# Side-chain changes in a nanobody against a Streptomyces DNA-binding protein

The starting design was a 115-residue nanobody (VHH) directed at a DNA-binding protein from Streptomyces.

Target sequence: MTPRDERSYSKLLRVPRVADDAWLSQPEAARQLGIALFRVGALIACGHFAPAENSAGSAGVTITSVQAEKTWRDSATYRAKVLRLLKDTIGFF

Starting design: QLQLVESGGGLVQAGGSMRLSCAASRNIDNYIMGWHRQAPGKQRELVAKILDDITLYADSVKGRFTISRDNTKNTVYLQMNSLKVEDTAVYYCAAYDLRTKQPYWGQGTQVTVSS

In silico complex, binder last:
């Protein structure tokens, strides 16, 4: 249990802690989508994967966000995938 | 290193048309190509992007501007029609390598729309 006063701002800046059975490591998330590991970070940054920590504090993503992304990819057309990619890269400078 | 060189800018009357070109130093098949612009005192903003034949436009230019590319010439174009004074800006060609996350920028070309 963290000290209440000092940890309240820290918790606002941190990813949520979730149950171990609601959490996936980034390598396993990549495996479930059949994508290269380096693409997981982009999916987190764009808001398609939800970052989370397991009970041990290990960084990963929520299973529900990985399942939602997989469902979208399974039904999306090539054009829809490219259009989303264009929208996701809107901030390249 | 990818080099980008814009051309075609200049002075144009409101309601007029202008076409910008961006020559790339090598093949552009695997890049998101785009145009950005920066008006005086404003932040640089997206104008248009293209990957393959799929395009995305800023709302302020939809229906007036068309991005296109010719991969055999390693060139991207911006056709600008129905120009307005608020389109006055430096226009930058941009390229984005999806694998390396590396952006590349041209030096920009000035477009000035007079009333």
């Amino acid at each position: 249990m963290t000290p209440r006063d000092e940890r309240s701002y820290s918790k606002l800046l941190r990813v949520p802690r979730v149950a171990d059975d609601a959490w996936l490591s980034q390598p396993e998330a990549a495996r479930q989508l059949g994508i290269a590991l380096f693409r997981v970070g982009a999916l987190i940054a764009c808001g398609h994967f939800a970052p989370a920590e397991n009970s041990a504090g290990s960084a990963g993503v929520t299973i529900t966000s990985v399942q939602a992304e997989k469902t979208w990819r399974d039904s999306a057309t090539y054009r829809a995938k490219v259009l989303r990619l264009l929208k996701d890269t809107i901030g390249f400078f | 290193q990818l080099q980008l060189v814009e051309s075609g800018g200049g002075l144009v009357q409101a309601g007029g048309s202008m076409r910008l070109s961006c020559a790339a130093s090598r093949n552009i098949d695997n890049y998101i190509m785009g145009w950005h612009r920066q008006a005086p005192g404003k932040q640089r903003e997206l104008v248009a992007k293209i990957l393959d034949d799929i395009t995305l436009y800023a709302d302020s230019v939809k229906g007036r501007f068309t991005i296109s590319r010719d991969n055999t010439k390693n060139t991207v174009y911006l056709q600008m029609n129905s120009l307005k004074v608020e389109d006055t800006a430096v226009y930058y060609c941009a390229a984005y390598d999806l694998r390396t996350k590396q952006p590349y920028w041209g030096q920009g070309t000035q477009v000035t729309v007079s009333s």

Residues are numbered sequentially along each chain. All structures and binding effects described here were computed, and none was measured.

The nanobody sat against the target's largely helical C-terminal stretch, from Tyr78 to Phe93. CDR2 supplied both hydrophobic and polar contacts, while CDR1, CDR3 and the framework met the stretch nearer its end. Each candidate was compared with the working design, the best one up to that point.

## Leu56Gln + Pro103Phe

The candidate with Leu56Gln + Pro103Phe was expected to be a weaker binder than the starting design. Leu56 in CDR2 had rested against target Leu86 and Lys87, and Pro103 in CDR3 against target Phe93. The candidate could not be placed reliably, so neither change could be singled out.

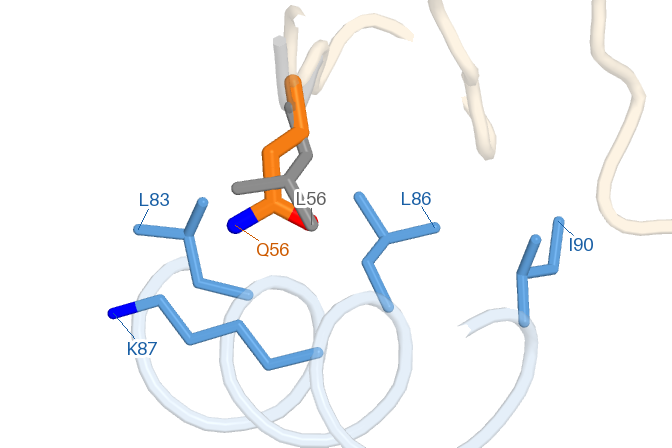
Leu56Gln near target Leu83, Leu86, Lys87 and Ile90, with the old side chain in gray, the new one in orange and target residues in blue. The close-ups each come from a single predicted structure, whose polar contacts are dashed; the text counts only contacts that most of the models share.

## Ile32Leu + Lys49Phe

Ile32Leu + Lys49Phe was expected to give a much weaker binder. Ile32 in CDR1 had touched target Leu86 and Thr89, while Lys49 in CDR2 had hydrogen-bonded to the backbone of both and to the threonine side chain. Phenylalanine cannot form those bonds, a plausible cause, although the changes came together and the new pose was uncertain.

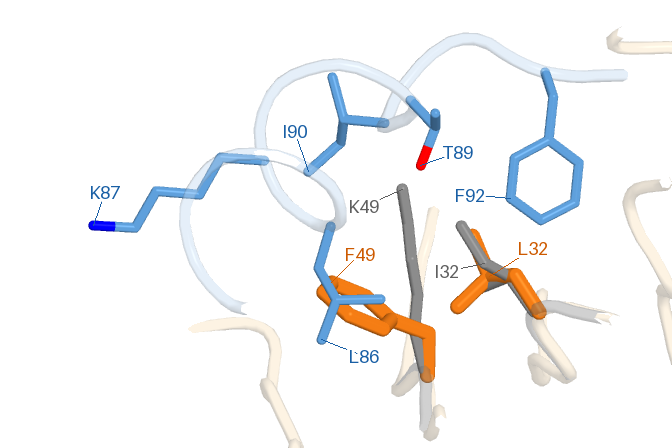
Ile32Leu + Lys49Phe, overlaid on the earlier design's pose, near target Leu86, Thr89 and Ile90.

## Pro103Met

Pro103Met left predicted binding about the same and was not kept. Methionine retained this CDR3 position's contact with target Phe93 and also reached Phe92, but the added reach brought no evident benefit.

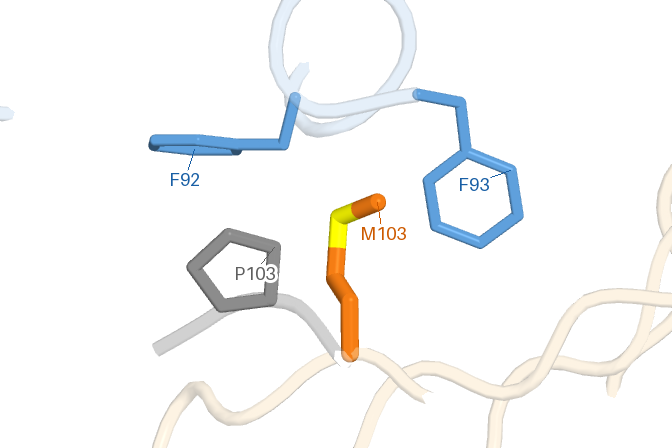
Pro103Met beside target Phe92 and Phe93.

## Tyr96Arg

With Tyr96Arg, the candidate was expected to be a comparable binder, and tyrosine stayed. Tyr96 in CDR3 had lain against target Thr89, which arginine only grazed, and binder Leu98 lost its contact with target Leu85. These contacts appeared to contribute little at this stage.

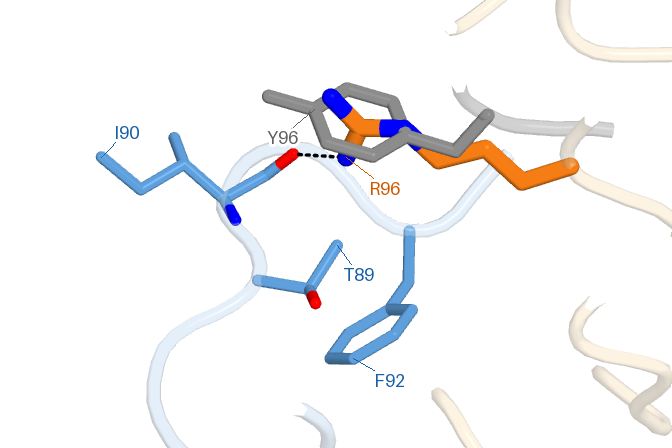
Tyr96Arg near target Thr89, Ile90 and Phe92.

## Asp53Gly

Asp53Gly made little difference to expected binding and was not adopted. It removed a salt bridge between CDR2 and target Arg79, and binder Lys49 lost its hydrogen bond to the backbone of target Thr89. The salt bridge may have been worth little, as is common where water competes for the charges.

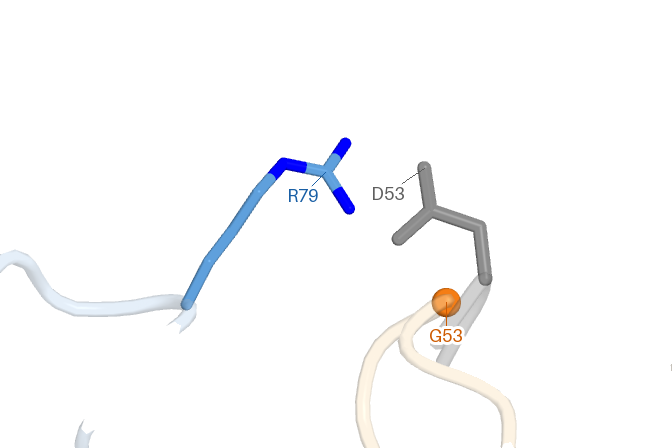
Asp53Gly opposite target Arg79.

## Leu51Ile + Arg99Ser

A weaker binder was expected from Leu51Ile + Arg99Ser. In CDR2, Leu51 had contacted target Val82, whereas isoleucine met Leu86 instead. In CDR3, serine lost the faint contact of Arg99 with target Phe38. The shift away from target Val82 may have mattered, but this pair could not establish that.

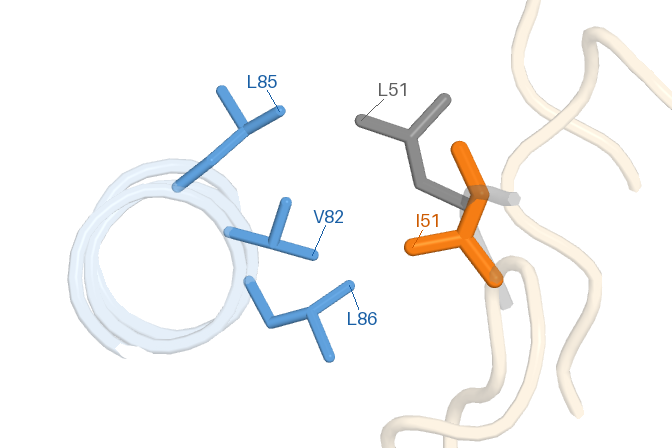
Leu51Ile near target Val82, Leu85 and Leu86.

## Leu51Pro + Pro103Ser

The Leu51Pro + Pro103Ser candidate was expected to be a far weaker binder. The original residues had met target Val82 and Phe93, respectively, and no dependable pose emerged without them. Proline restricts the backbone and may have distorted CDR2, though a cost from the serine could not be excluded.

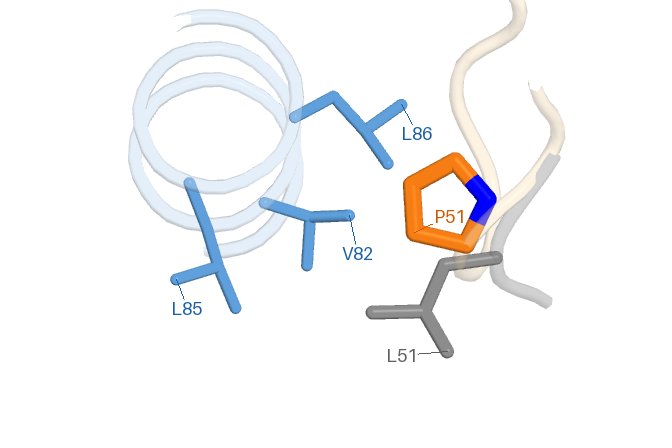
Leu51Pro, superimposed on the earlier design's pose, near target Val82, Leu85 and Leu86.

## Leu51Tyr + Ile54Val

Leu51Tyr + Ile54Val was expected to make a stronger binder, and this candidate became the working design. Tyr51 still met target Val82, and Val54, also in CDR2, preserved the contacts with target Arg79, Val82 and Leu83. Elsewhere, binder Ile32 gained target Leu85, while framework Leu46 lost target Ile90. An aromatic ring may have covered the helix surface better, but the contacts did not clearly explain the gain.

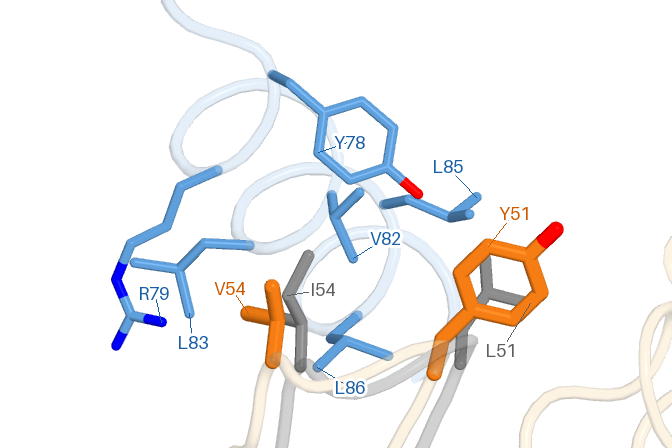
Leu51Tyr + Ile54Val alongside target Tyr78, Arg79, Val82, Leu83 and Leu86.

## Tyr51His + Arg99Ser

Tyr51His + Arg99Ser was expected to bind about as well as the new working design and was not retained. Histidine maintained the contact with target Val82, suggesting that another flat ring could serve. Neither residue at binder position 99 engaged the target consistently.

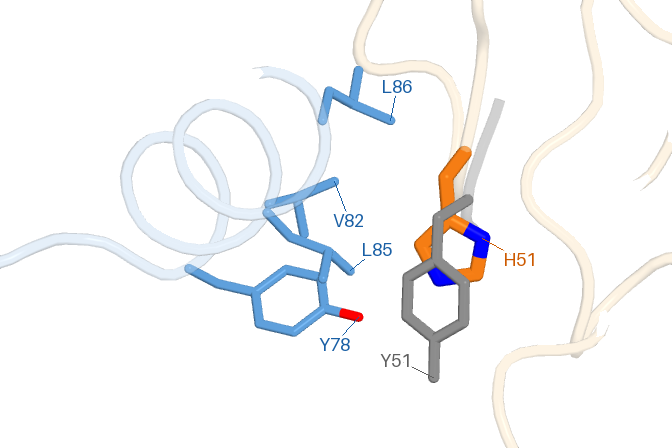
Tyr51His near target Tyr78, Val82, Leu85 and Leu86.

## Lys101Gly

With Lys101Gly, the nanobody was expected to be a stronger binder, and the change was carried forward. Lys101 in CDR3 had made no lasting target contact, and glycine only brushed target Phe38. So slight a contact hardly explained the gain, which may instead have come from greater backbone freedom or removal of a long, charged side chain.

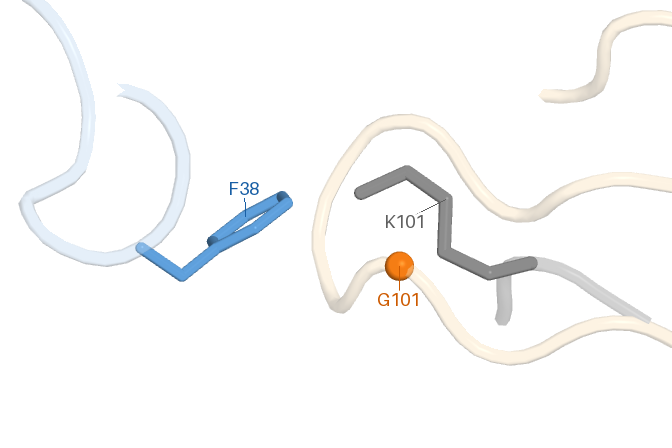
Lys101Gly near target Phe38.

## Tyr51Phe

Tyr51Phe was expected to be an equivalent binder, so the working design stood. Phenylalanine lay against target Val82 as tyrosine had, implying that the hydroxyl group was dispensable.

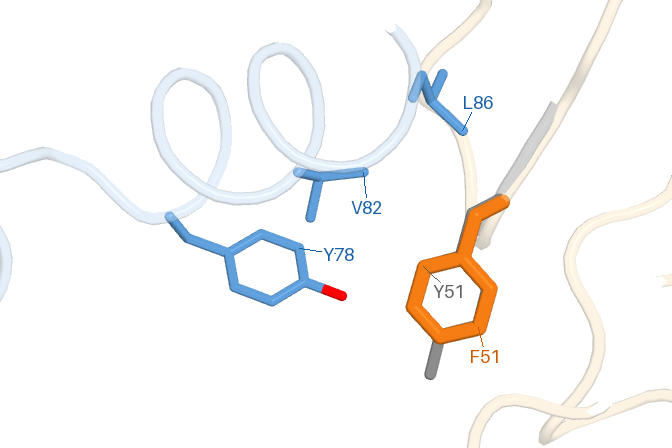
Tyr51Phe beside target Tyr78, Val82 and Leu86.

## Arg99Ser

On its own, Arg99Ser left predicted binding essentially unchanged and was not kept. Arginine and serine both merely skimmed target Phe38. This tolerance pointed to Leu51Ile as the likelier source of the loss when those two changes were paired.

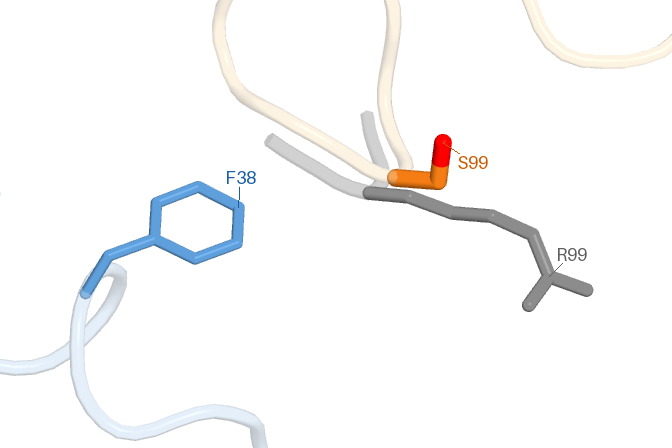
Arg99Ser near target Phe38.

## Tyr51Leu + Gly101Ala

The candidate carrying Tyr51Leu + Gly101Ala was expected to be a weaker binder. Leucine still reached target Val82, while alanine lost glycine's light contact with target Phe38. The result fitted a preference for a ring at binder position 51, glycine at 101, or both.

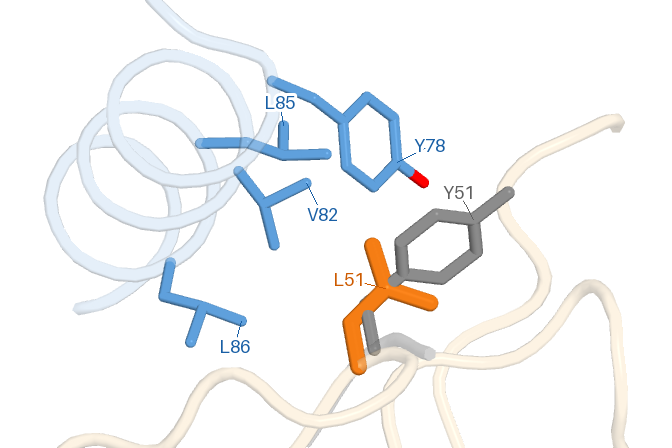
Tyr51Leu near target Tyr78, Val82, Leu85 and Leu86.

## Leu56Gln

Leu56Gln alone was expected to yield a weaker binder. Glutamine kept the contact with target Leu86 but lost Lys87, and a new hydrogen bond from the backbone of binder Leu98 to target Arg39 did not compensate. A polar amide probably suited this patch less than leucine, which can lie along the hydrocarbon part of a lysine.

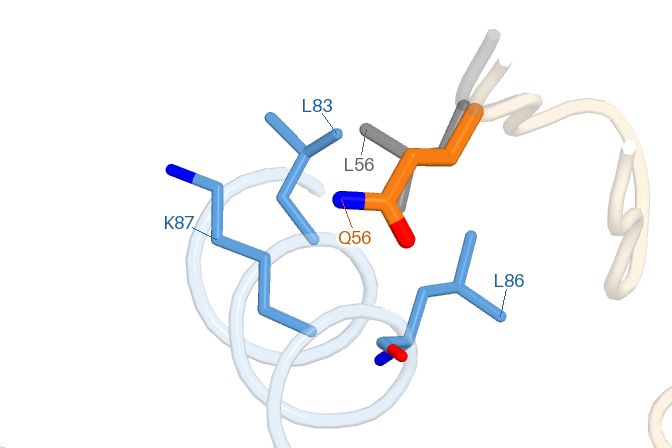
Leu56Gln beside target Leu83, Leu86 and Lys87.

## Tyr51Phe + Tyr96Leu

A stronger binder was expected from Tyr51Phe + Tyr96Leu, and both changes entered the working design. Phe51 stayed against target Val82. Tyr96 had contacted target Thr89 and Phe92, and leucine added Phe93. Because Tyr51Phe alone had been neutral in the same background, the gain most likely came from Leu96, perhaps through a closer hydrophobic fit against the target's terminal rings.

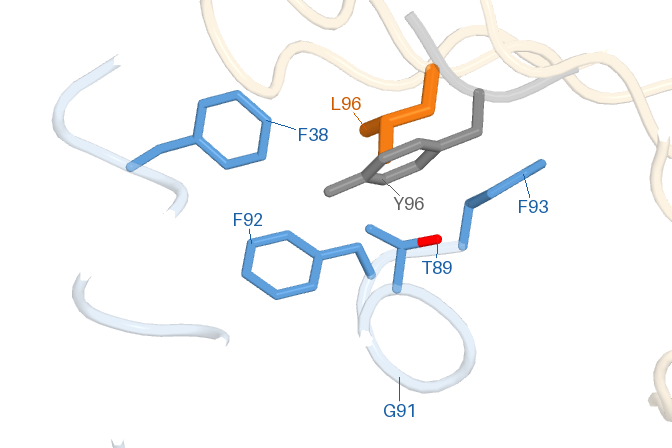
Tyr96Leu near target Phe38, Thr89, Phe92 and Phe93.

## Val54Ile + Arg99Ser

Val54Ile + Arg99Ser was expected to be a similar binder and was not adopted. Isoleucine added target Tyr78 to the contacts with Arg79, Val82 and Leu83, while binder position 99 remained at the fringe of target Ala36 and Phe38. Restoring isoleucine at no apparent cost suggested that the earlier gain from Leu51Tyr + Ile54Val owed more to the ring.

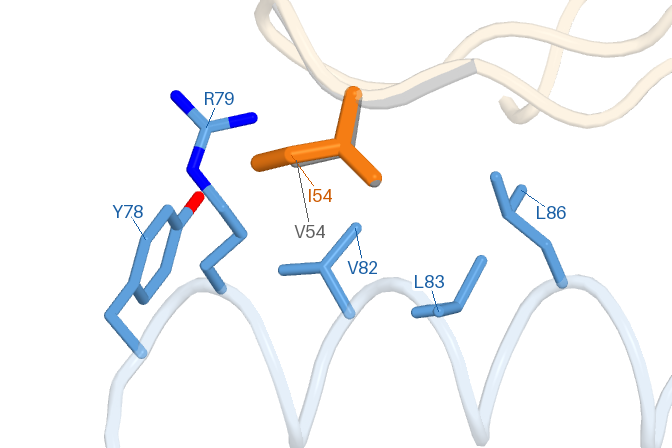
Val54Ile alongside target Tyr78, Arg79, Val82 and Leu83.

## Asp52Val + Leu56Trp

With Asp52Val + Leu56Trp, the candidate was expected to be a weaker binder. Asp52 in CDR2 had rested against target Tyr78 and hydrogen-bonded to it, whereas valine scarcely reached it. Tryptophan met target Leu86, Lys87 and Ile90, as leucine had. The lost hydrogen bond, the added bulk or both could have been responsible.

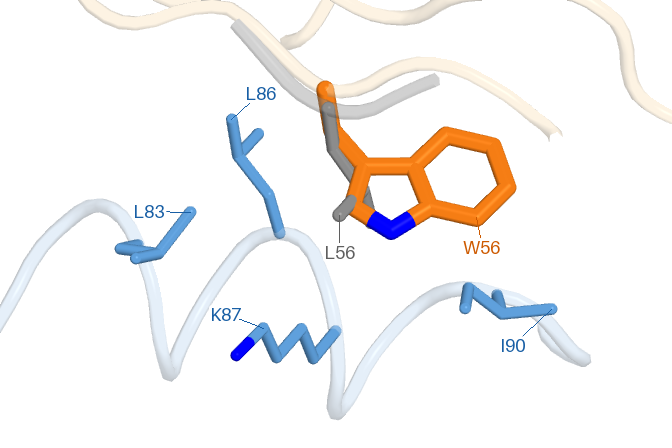
Leu56Trp near target Leu83, Leu86, Lys87 and Ile90.

## Leu51Phe + Ile54Val + Tyr96Leu + Lys101Gly

The best design overall carried Leu51Phe + Ile54Val + Tyr96Leu + Lys101Gly. It was expected to be a much stronger binder than the starting design, and its interface was modelled with confidence.

Final design: QLQLVESGGGLVQAGGSMRLSCAASRNIDNYIMGWHRQAPGKQRELVAKIFDDVTLYADSVKGRFTISRDNTKNTVYLQMNSLKVEDTAVYYCAALDLRTGQPYWGQGTQVTVSS

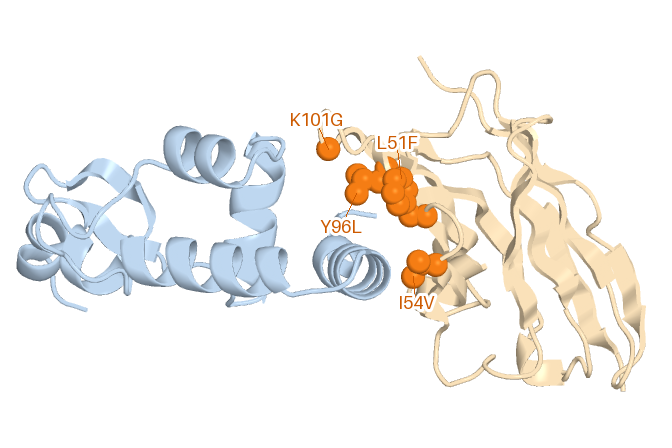
The whole final complex, with the target in pale blue, the binder in pale orange and side chains that differ from the start as orange spheres.

The predictions favored hydrophobic coverage of the target's C-terminal stretch. On the binder, that meant a ring at position 51 against target Val82, valine or isoleucine at 54 against target Val82 and Leu83, and leucine at 56 against target Leu86, Lys87 and Ile90. Leucine was preferred at 96, where it joined binder Ile32, His36, Lys49, Ala94 and Trp105 around target Phe93. At the edge of the site, glycine was favored over lysine at binder position 101.

The favored design also kept hydrogen bonds from Lys49 to target Leu86 and Thr89 and from Asp52 to target Tyr78, although neither binder residue was changed alone. Binder positions 53, 99 and 103 tolerated glycine, serine and methionine, respectively. The predictions argued against glutamine at 56 and, less certainly because the changes were paired, against isoleucine or proline at 51, tryptophan at 56, and hydrophobic replacements for Lys49 or Asp52.